Biochemist: How does the starting design, a 74-residue minibinder, sit on its target, a calcineurin-like phosphoesterase domain-containing protein from Pseudomonadota?

The target is: MQAIYFCGDTHGNFQHVIDAVLDKRPAAIIFLGDLQARQPLEMELEAIVDLTEVWYIHGNHDTDTDADYDHLFGSALAGRNLHGRIVDVAGYRIAGLGGVFRGHIWMPPGPKKFQTQREYTQKAGKENRWRDGLPRKHYSSIFPTDYNYLASQRADILVTHEAPSAHPHGFATIDELARSMRVSRSFHGHHHDRIDYSEHQERLGFKAQGVGLCGVSDIDGNVIVAGKHDHEVPWATLHRRR

The binder starts as: MTKEEYIKFIAKDMADKLDTEEELKHVMRKEFKHFIADLKKAEDPEEFEKLFIKYRKVLMEFFEKKMKKEGILQ

Predicted starting complex, target first:
């Protein structure tokens, strides 16, 4: 089987991914958000763009500054964002839901204030526009229309930035998406800890994995590159019930 | 992450996710200070989890009241 690497939050650090691709030559890599590239993403990944398929979802920090936004959403790899899509990657149908839930838009189980980006810009007024569109931060907010589209489709793997309910600060709404799509596996970033959700697999209905800060895992959950906090027992999981 | 790292992380994450109108930002900043103070006092993981659930519930209640006041939620 062709290998796919899932890359946790990089926050501007790409050398560990470059080294892994040069060493192992996976068929594809998928970033799980918060890339925060310091130059256009194709330039960050120049050494490997011809060696592997590059895919990603955005995270909440990919809209922190104009530079963060432009280096990802305005990059030559802008078309490689999986957010709101299902794409054939190395023989797998992979769905992506980038960004985070935000209460100003929709924070489950709270109300869906705005269904679409267009609805927001029409109702929010001129003062809440950035470059004639959304406030920059809301390009990393999850809108119901994108969620609902994905929920009506099927895929093998779901990648998200937000965590499933098995994480103390995760969302049952992510579980529901994964189940509705009938995925066998999900991978998420955001929380910076490597987390194996195997003890929750039966209840969840799929195999979930959290990939740590600057970590890289393969499709089976094997660690390819240890994340920066992976040597620690995650504090967030110490108070989870068995 | 360690306890201190996690507290800083999740406080910032929740603040970003609950960022609303300027009026609510002021109220939420005050609730944040109480939340951070309570988290620093927590002695065991179970107490920590209860505080986090409480904090999330309080903020969602503020958000719901604001939406009802604005006529967005019935």
């Amino acid at each position: 089987m062709q290998a796919i690497y899932f890359c946790g939050d990089t926050h501007g650090n790409f050398q560990h991914v470059i080294d892994a691709v040069l060493d192992k030559r996976p068929a594809a890599i998928i970033f799980l958000g918060d890339l925060q590239a310091r130059q256009p993403l194709e330039m960050e990944l120049e050494a490997i763009v011809d060696l592997t398929e590059v895919w990603y979802i955005h995270g909440n920090h990919d809209t922190d500054t104009d530079a963060d936004y432009d280096h990802l959403f305005g990059s030559a790899l802008a078309g490689r964002n999986l957010h709101g899509r299902i794409v054939d990657v190395a023989g797998y149908r992979i769905a992506g839901l980038g960004g985070v839930f935000r209460g100003h838009i929709w924070m489950p189980p709270g109300p869906k204030k705005f269904q679409t980006q267009r609805e927001y810009t029409q109702k929010a007024g001129k003062e809440n526009r950035w470059r004639d569109g959304l406030p920059r931060k809301h390009y990393s907010s999850i809108f119901p229309t994108d969620y609902n589209y994905l929920a009506s489709q099927r895929a093998d793997i779901l990648v998200t930035h937000e965590a499933p309910s098995a994480h103390p600060h995760g969302f049952a709404t992510i579980d529901e998406l994964a189940r509705s799509m009938r995925v066998s596996r999900s991978f998420h970033g955001h929380h910076h800890d490597r987390i194996d959700y195997s003890e929750h697999q039966e209840r969840l209905g799929f195999k979930a994995q959290g990939v740590g800060l600057c970590g890289v895992s393969d499709i089976d959950g094997n660690v390819i590159v240890a994340g920066k906090h992976d040597h620690e027992v995650p504090w967030a999981t110490l108070h989870r019930r068995r | 992450m360690t306890k201190e790292e996690y507290i800083k992380f999740i406080a910032k994450d929740m603040a970003d996710k609950l960022d609303t109108e300027e009026e609510l930002k002021h109220v939420m900043r005050k609730e944040f200070k109480h939340f951070i103070a309570d988290l620093k006092k927590a002695e065991d993981p179970e107490e920590f989890e209860k505080l986090f659930i409480k904090y999330r519930k309080v903020l969602m209640e503020f958000f719901e009241k604001k939406m009802k006041k604005e006529g967005i939620l019935q």

Structural biologist: It has no reliable placement, so no contacts can be assigned. Every structure and binding effect we discuss is computed, not measured.

Biochemist: The first step mutates the binder with Lys17Trp in helix 1, plus Arg56Lys and Phe63Met in helix 4. Is this variant predicted to bind worse?

Structural biologist: Yes, worse. It too lacks a trustworthy pose, so contacts cannot explain why.

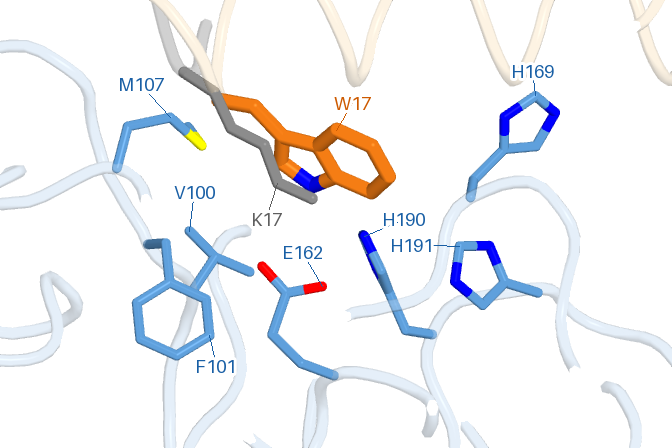
Lys17Trp near target Val100, Met107 and Glu162, with the old side chain gray, the new one orange and target residues blue. Throughout, dashed lines are the polar contacts of just the one model drawn; the text counts only contacts that most of the models share.

Biochemist: Should Phe9Tyr with Asp16Leu, both in helix 1, keep, gain or lose binding?

Structural biologist: It is expected to lose binding. The placement stays uncertain, and we keep the starting design.

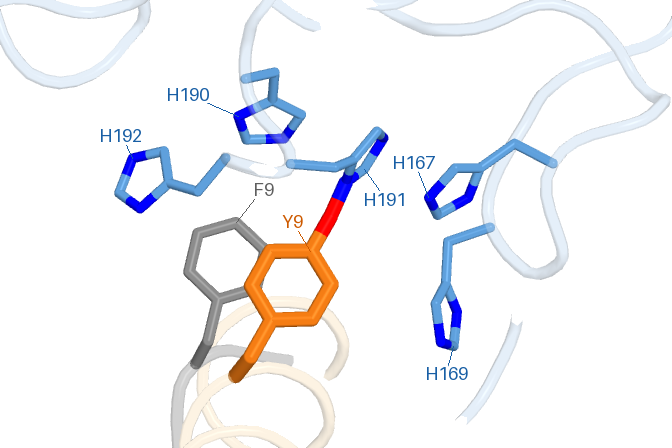
Phe9Tyr beside target His190, His191 and His192.

Biochemist: Give a verdict on Asp19Gln, in a loop, with Pro45Ser in helix 4: tighter, looser or the same?

Structural biologist: Looser, by prediction, again with no dependable interface to interpret.

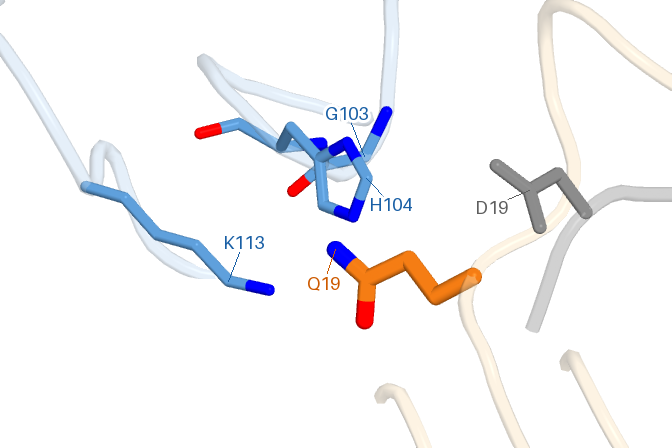
An overlay of Asp19Gln near target Gly103, His104 and Lys113.

Biochemist: Do Ile10Leu in helix 1 and Phe52Val in helix 4 give tighter predicted binding than the start?

Structural biologist: Yes, tighter, and this becomes the best design so far. A confident pose emerges, with both new side chains against target His169. Perhaps these aliphatic shapes fit around its ring better, though neither mutation can be credited alone.

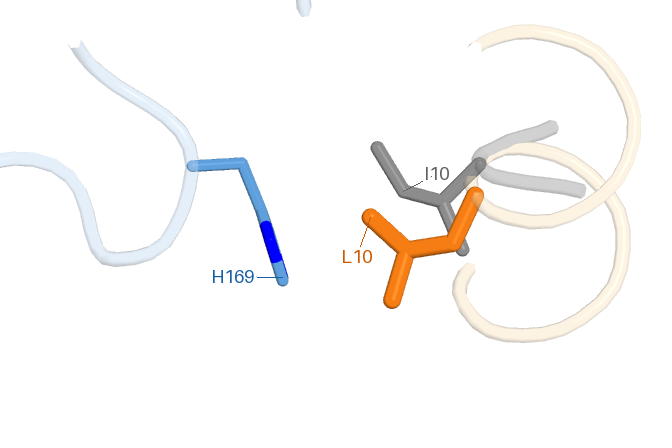
Ile10Leu beside target His169.

Biochemist: On that design, binder Asp13 hydrogen-bonds to target His190, and Phe63 rests on target Gly103 and His104. Do Asp13Lys and Phe63Leu damage the interface?

Structural biologist: Yes, predicted binding suffers badly, and the pose becomes unreliable. Lysine cannot accept a hydrogen bond as aspartate can, which may matter, but the leucine could also contribute.

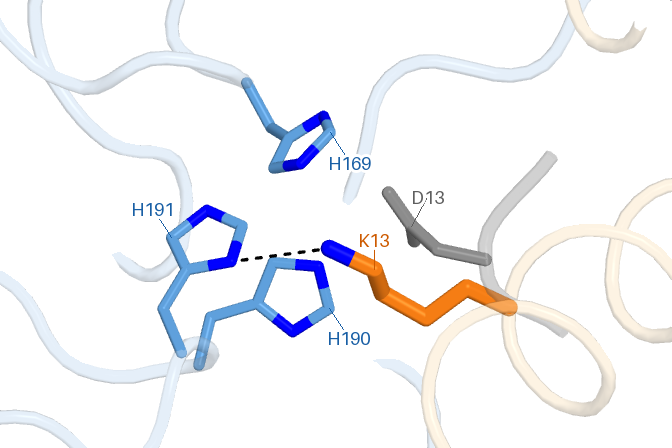
Asp13Lys near target His169, His190 and His191.

Biochemist: In binder helix 1, Lys3 lies against target Trp235. Lys17 touches target Met107, forms a salt bridge with Glu162 and shares a backbone hydrogen bond with Gly103. Is Lys3Phe with Lys17His predicted to be worse?

Structural biologist: Yes, far worse, with no credible pose. Histidine is shorter than lysine and mostly neutral, so it plausibly gives up the salt bridge.

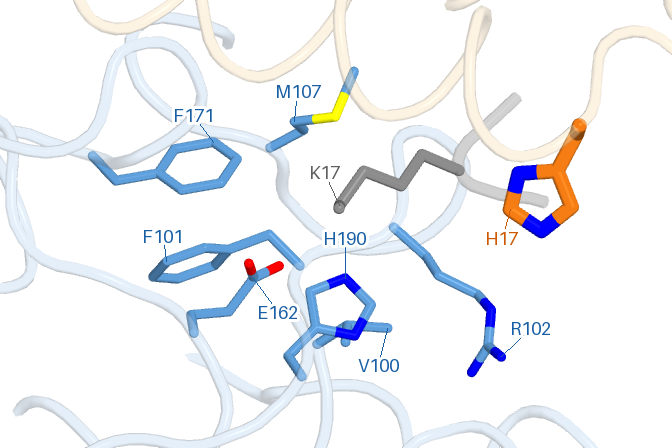
An overlay of Lys17His near target Val100, Met107 and Glu162.

Biochemist: Phe63Ala alone removes the ring lying on target Gly103 and His104. Should binding be kept, gained or lost?

Structural biologist: It is expected to gain, so we carry this forward. Ala63 makes no consistent contact, but binder Phe9 now meets target His192 and binder Glu21 pairs with target Lys137, while binder Glu49 loses its hydrogen bond to target His239. Removing bulk may let the binder settle differently.

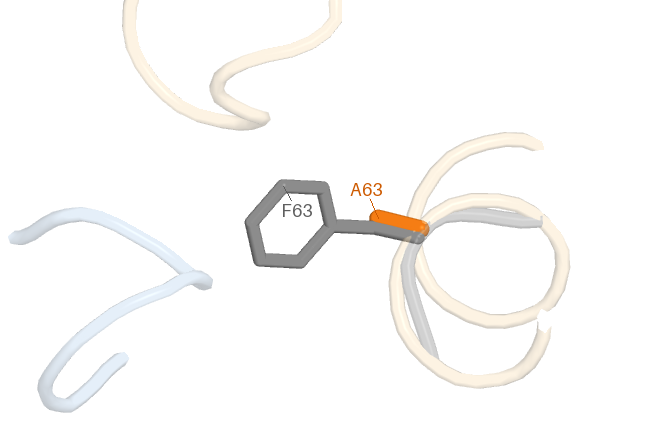
An overlay of Phe63Ala, with no target residue close enough to draw.

Biochemist: Binder Asp16 hydrogen-bonds to target Asn60 and holds Arg102 and Lys137 through salt bridges and its backbone. Binder Lys3 touches target Trp235, and Val52 touches target His169. What is the verdict on Lys3Ile, Asp16Leu and Val52Ala?

Structural biologist: Much looser in the prediction, with no settled placement. Losing the acid between two positive residues is a plausible cause, though three mutations share the result.

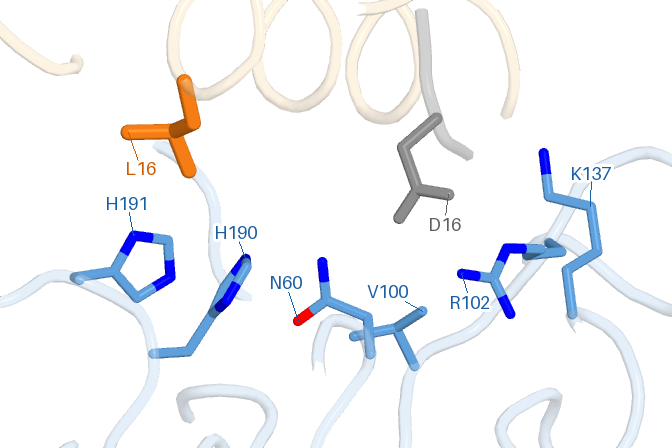
An overlay of Asp16Leu near target Asn60, Arg102 and Lys137.

Biochemist: Glu21, in binder helix 2, has that salt bridge to target Lys137. Does Glu21Leu bind more tightly than the best design so far?

Structural biologist: No, it is modelled to bind less tightly. Leucine finds no steady partner, and a new contact between binder Pro45 and target Trp235 apparently does not make up for the lost charge pair.

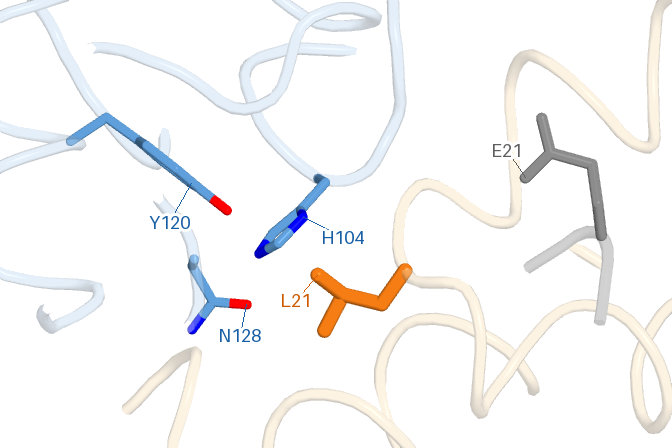
An overlay of Glu21Leu near target His104, Tyr120 and Asn128.

Biochemist: Binder Asp19 touches target His104 and pairs with Lys137. Binder Lys3 still meets target Trp235, and Lys17 lies along target Val100 and Met107, pairing with Glu162. Do Lys3Tyr, Lys17Asp and Asp19Thr harm the interface?

Structural biologist: Yes, severely in the prediction, and confidence in the pose is gone. Asp17 would bring a negative charge toward target Glu162, which may be part of the reason.

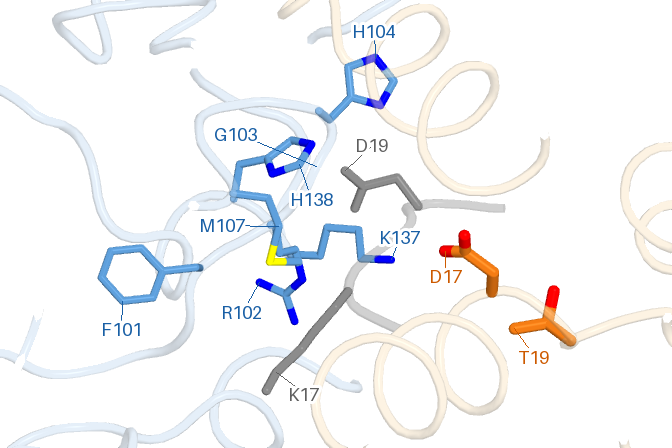
An overlay of Lys17Asp and Asp19Thr near target Arg102, His104, Met107 and Lys137.

Biochemist: Ile72, in the binder's tail, contacts target His104 and Phe114. Is Ile72Val, together with Lys3Arg beside target Trp235, predicted to be worse?

Structural biologist: Yes, far worse. Arg3 keeps Trp235, but the shorter Val72 reaches only Phe114. Binder Met1 also loses target Asp193 and Trp235, and binder Tyr6 stops packing on target His169. The grip seems to loosen at both ends of the chain.

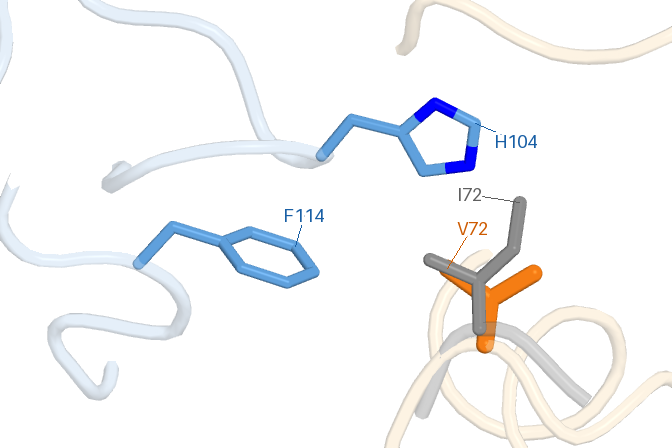
Ile72Val beside target His104 and Phe114.

Biochemist: Asp16Ile and Lys17Tyr replace the binder's partners for target Arg102, Lys137 and Glu162. Would binding be kept, gained or lost?

Structural biologist: A large loss is expected, and no reliable pose remains. Neither side chain is charged, so those salt bridges presumably cannot form.

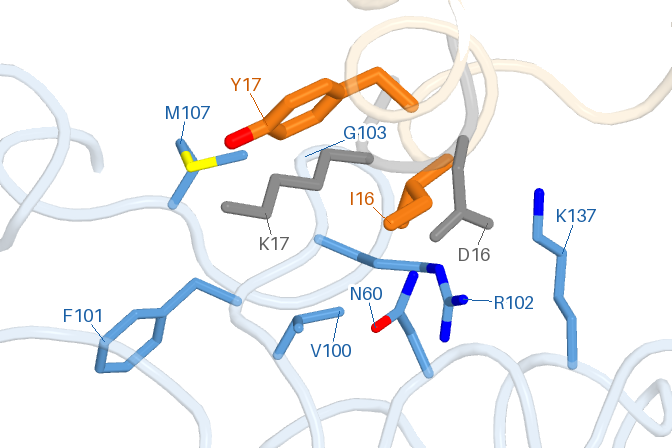
An overlay of Asp16Ile and Lys17Tyr near target Asn60, Arg102, Met107 and Lys137.

Biochemist: In binder helix 4, Pro45 rests on target His239, Glu46 only grazes it, and Phe48 lies on target Trp235. Your verdict on Pro45Ile, Glu46Gln and Phe48Tyr?

Structural biologist: Looser, as computed. Ile45 meets target Trp235 and Ala236, Gln46 has no regular partner, and Tyr48 stays on Trp235. Binder Phe9 loses target His192, so the added bulk may shift the binder.

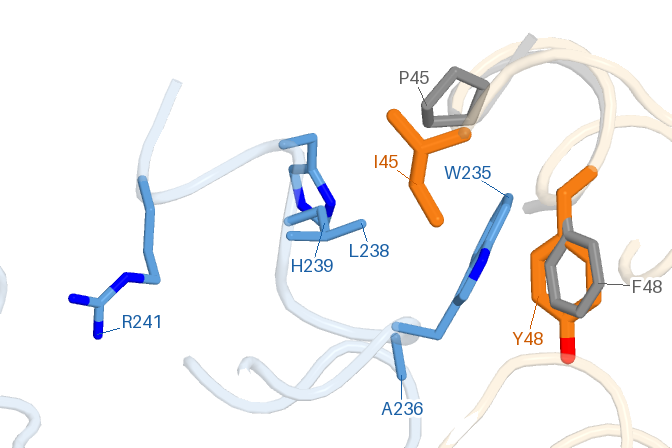
Pro45Ile and Phe48Tyr near target Trp235, Ala236 and His239.

Biochemist: Asp16Lys alone changes the binder residue that holds target Asn60, Arg102 and Lys137. Does it bind more tightly?

Structural biologist: No, far less tightly by prediction, without a dependable pose. This isolates position 16, where a positive charge probably repels Arg102 and Lys137. A need for the acid would also fit the leucine and isoleucine variants.

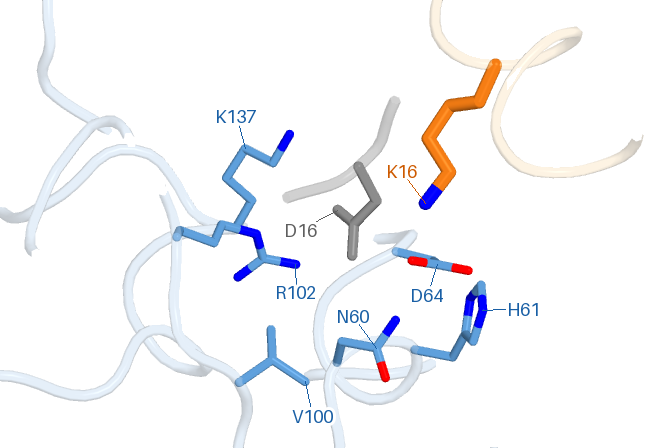
An overlay of Asp16Lys near target Asn60, Arg102 and Lys137.

Biochemist: Binder Lys3 and Phe48 both touch target Trp235, while Asp19 contacts target His104 and Lys137. Do Lys3Arg, Asp19Gly and Phe48Val damage the interface?

Structural biologist: No, predicted binding benefits greatly, and we keep all three. Arg3 and Val48 stay on Trp235, joined by binder Pro45, which leaves target His239. Gly19 hydrogen-bonds to Lys137 through its backbone, although the Asp19 and Glu21 salt bridges go. Binder Tyr6 switches its hydrogen bond from target His169 to His191, and binder Glu23 gains one to His104.

A flexible glycine and a smaller valine may allow a closer fit, but no mutation is isolated. Arg3 also appeared in a much poorer variant, so it guarantees nothing alone.

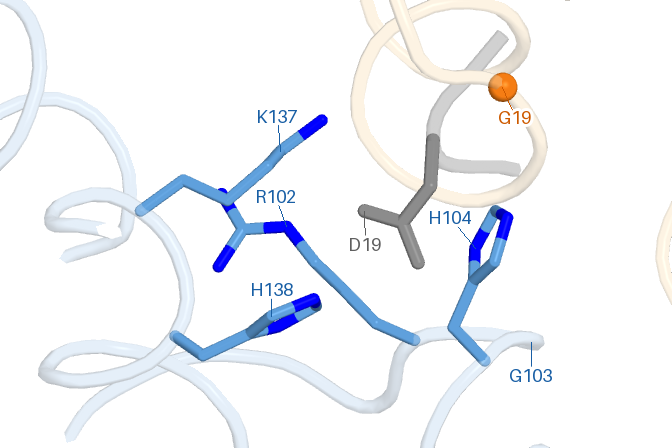
Asp19Gly near target Arg102, His104 and Lys137.

Biochemist: Which design is best overall?

Structural biologist: That one, carrying Lys3Arg, Ile10Leu, Asp19Gly, Phe48Val, Phe52Val and Phe63Ala. It has a confident interface and is predicted to bind far better than the start.

Its sequence is: MTREEYIKFLAKDMADKLGTEEELKHVMRKEFKHFIADLKKAEDPEEVEKLVIKYRKVLMEFAEKKMKKEGILQ

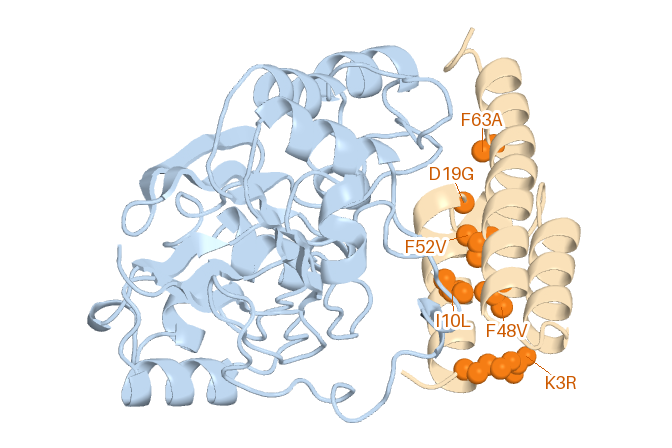
The whole final complex, with the target pale blue, the binder pale orange and side chains that differ from the start as orange spheres.

Biochemist: What does this target want from a binder?

Structural biologist: The predictions favor helix 1 lying along the target's histidines, with aromatic Tyr6 and Phe9 at His191 and His192, and Asp13 hydrogen-bonded to His190. They favor an acid at binder position 16 for target Arg102, and a long, positive side chain at 17 for target Glu162, though 13 and 17 never change alone.

Aliphatic binder residues Leu10 and Val52 suit target His169, while Arg3, Pro45 and Val48 gather on target Trp235. Small residues fit at binder positions 19 and 63, with Ala63 finally touching target His104. Binder Glu49 and Glu64 add salt bridges to target Arg240 and Lys113.

The predictions argue against removing or reversing the charges at 16 and 17, making 21 hydrophobic and, less certainly, shortening Ile72 or adding bulk near Trp235. A large contacting side chain is not always worth keeping: each favored step replaces a phenylalanine in helix 4 with something smaller.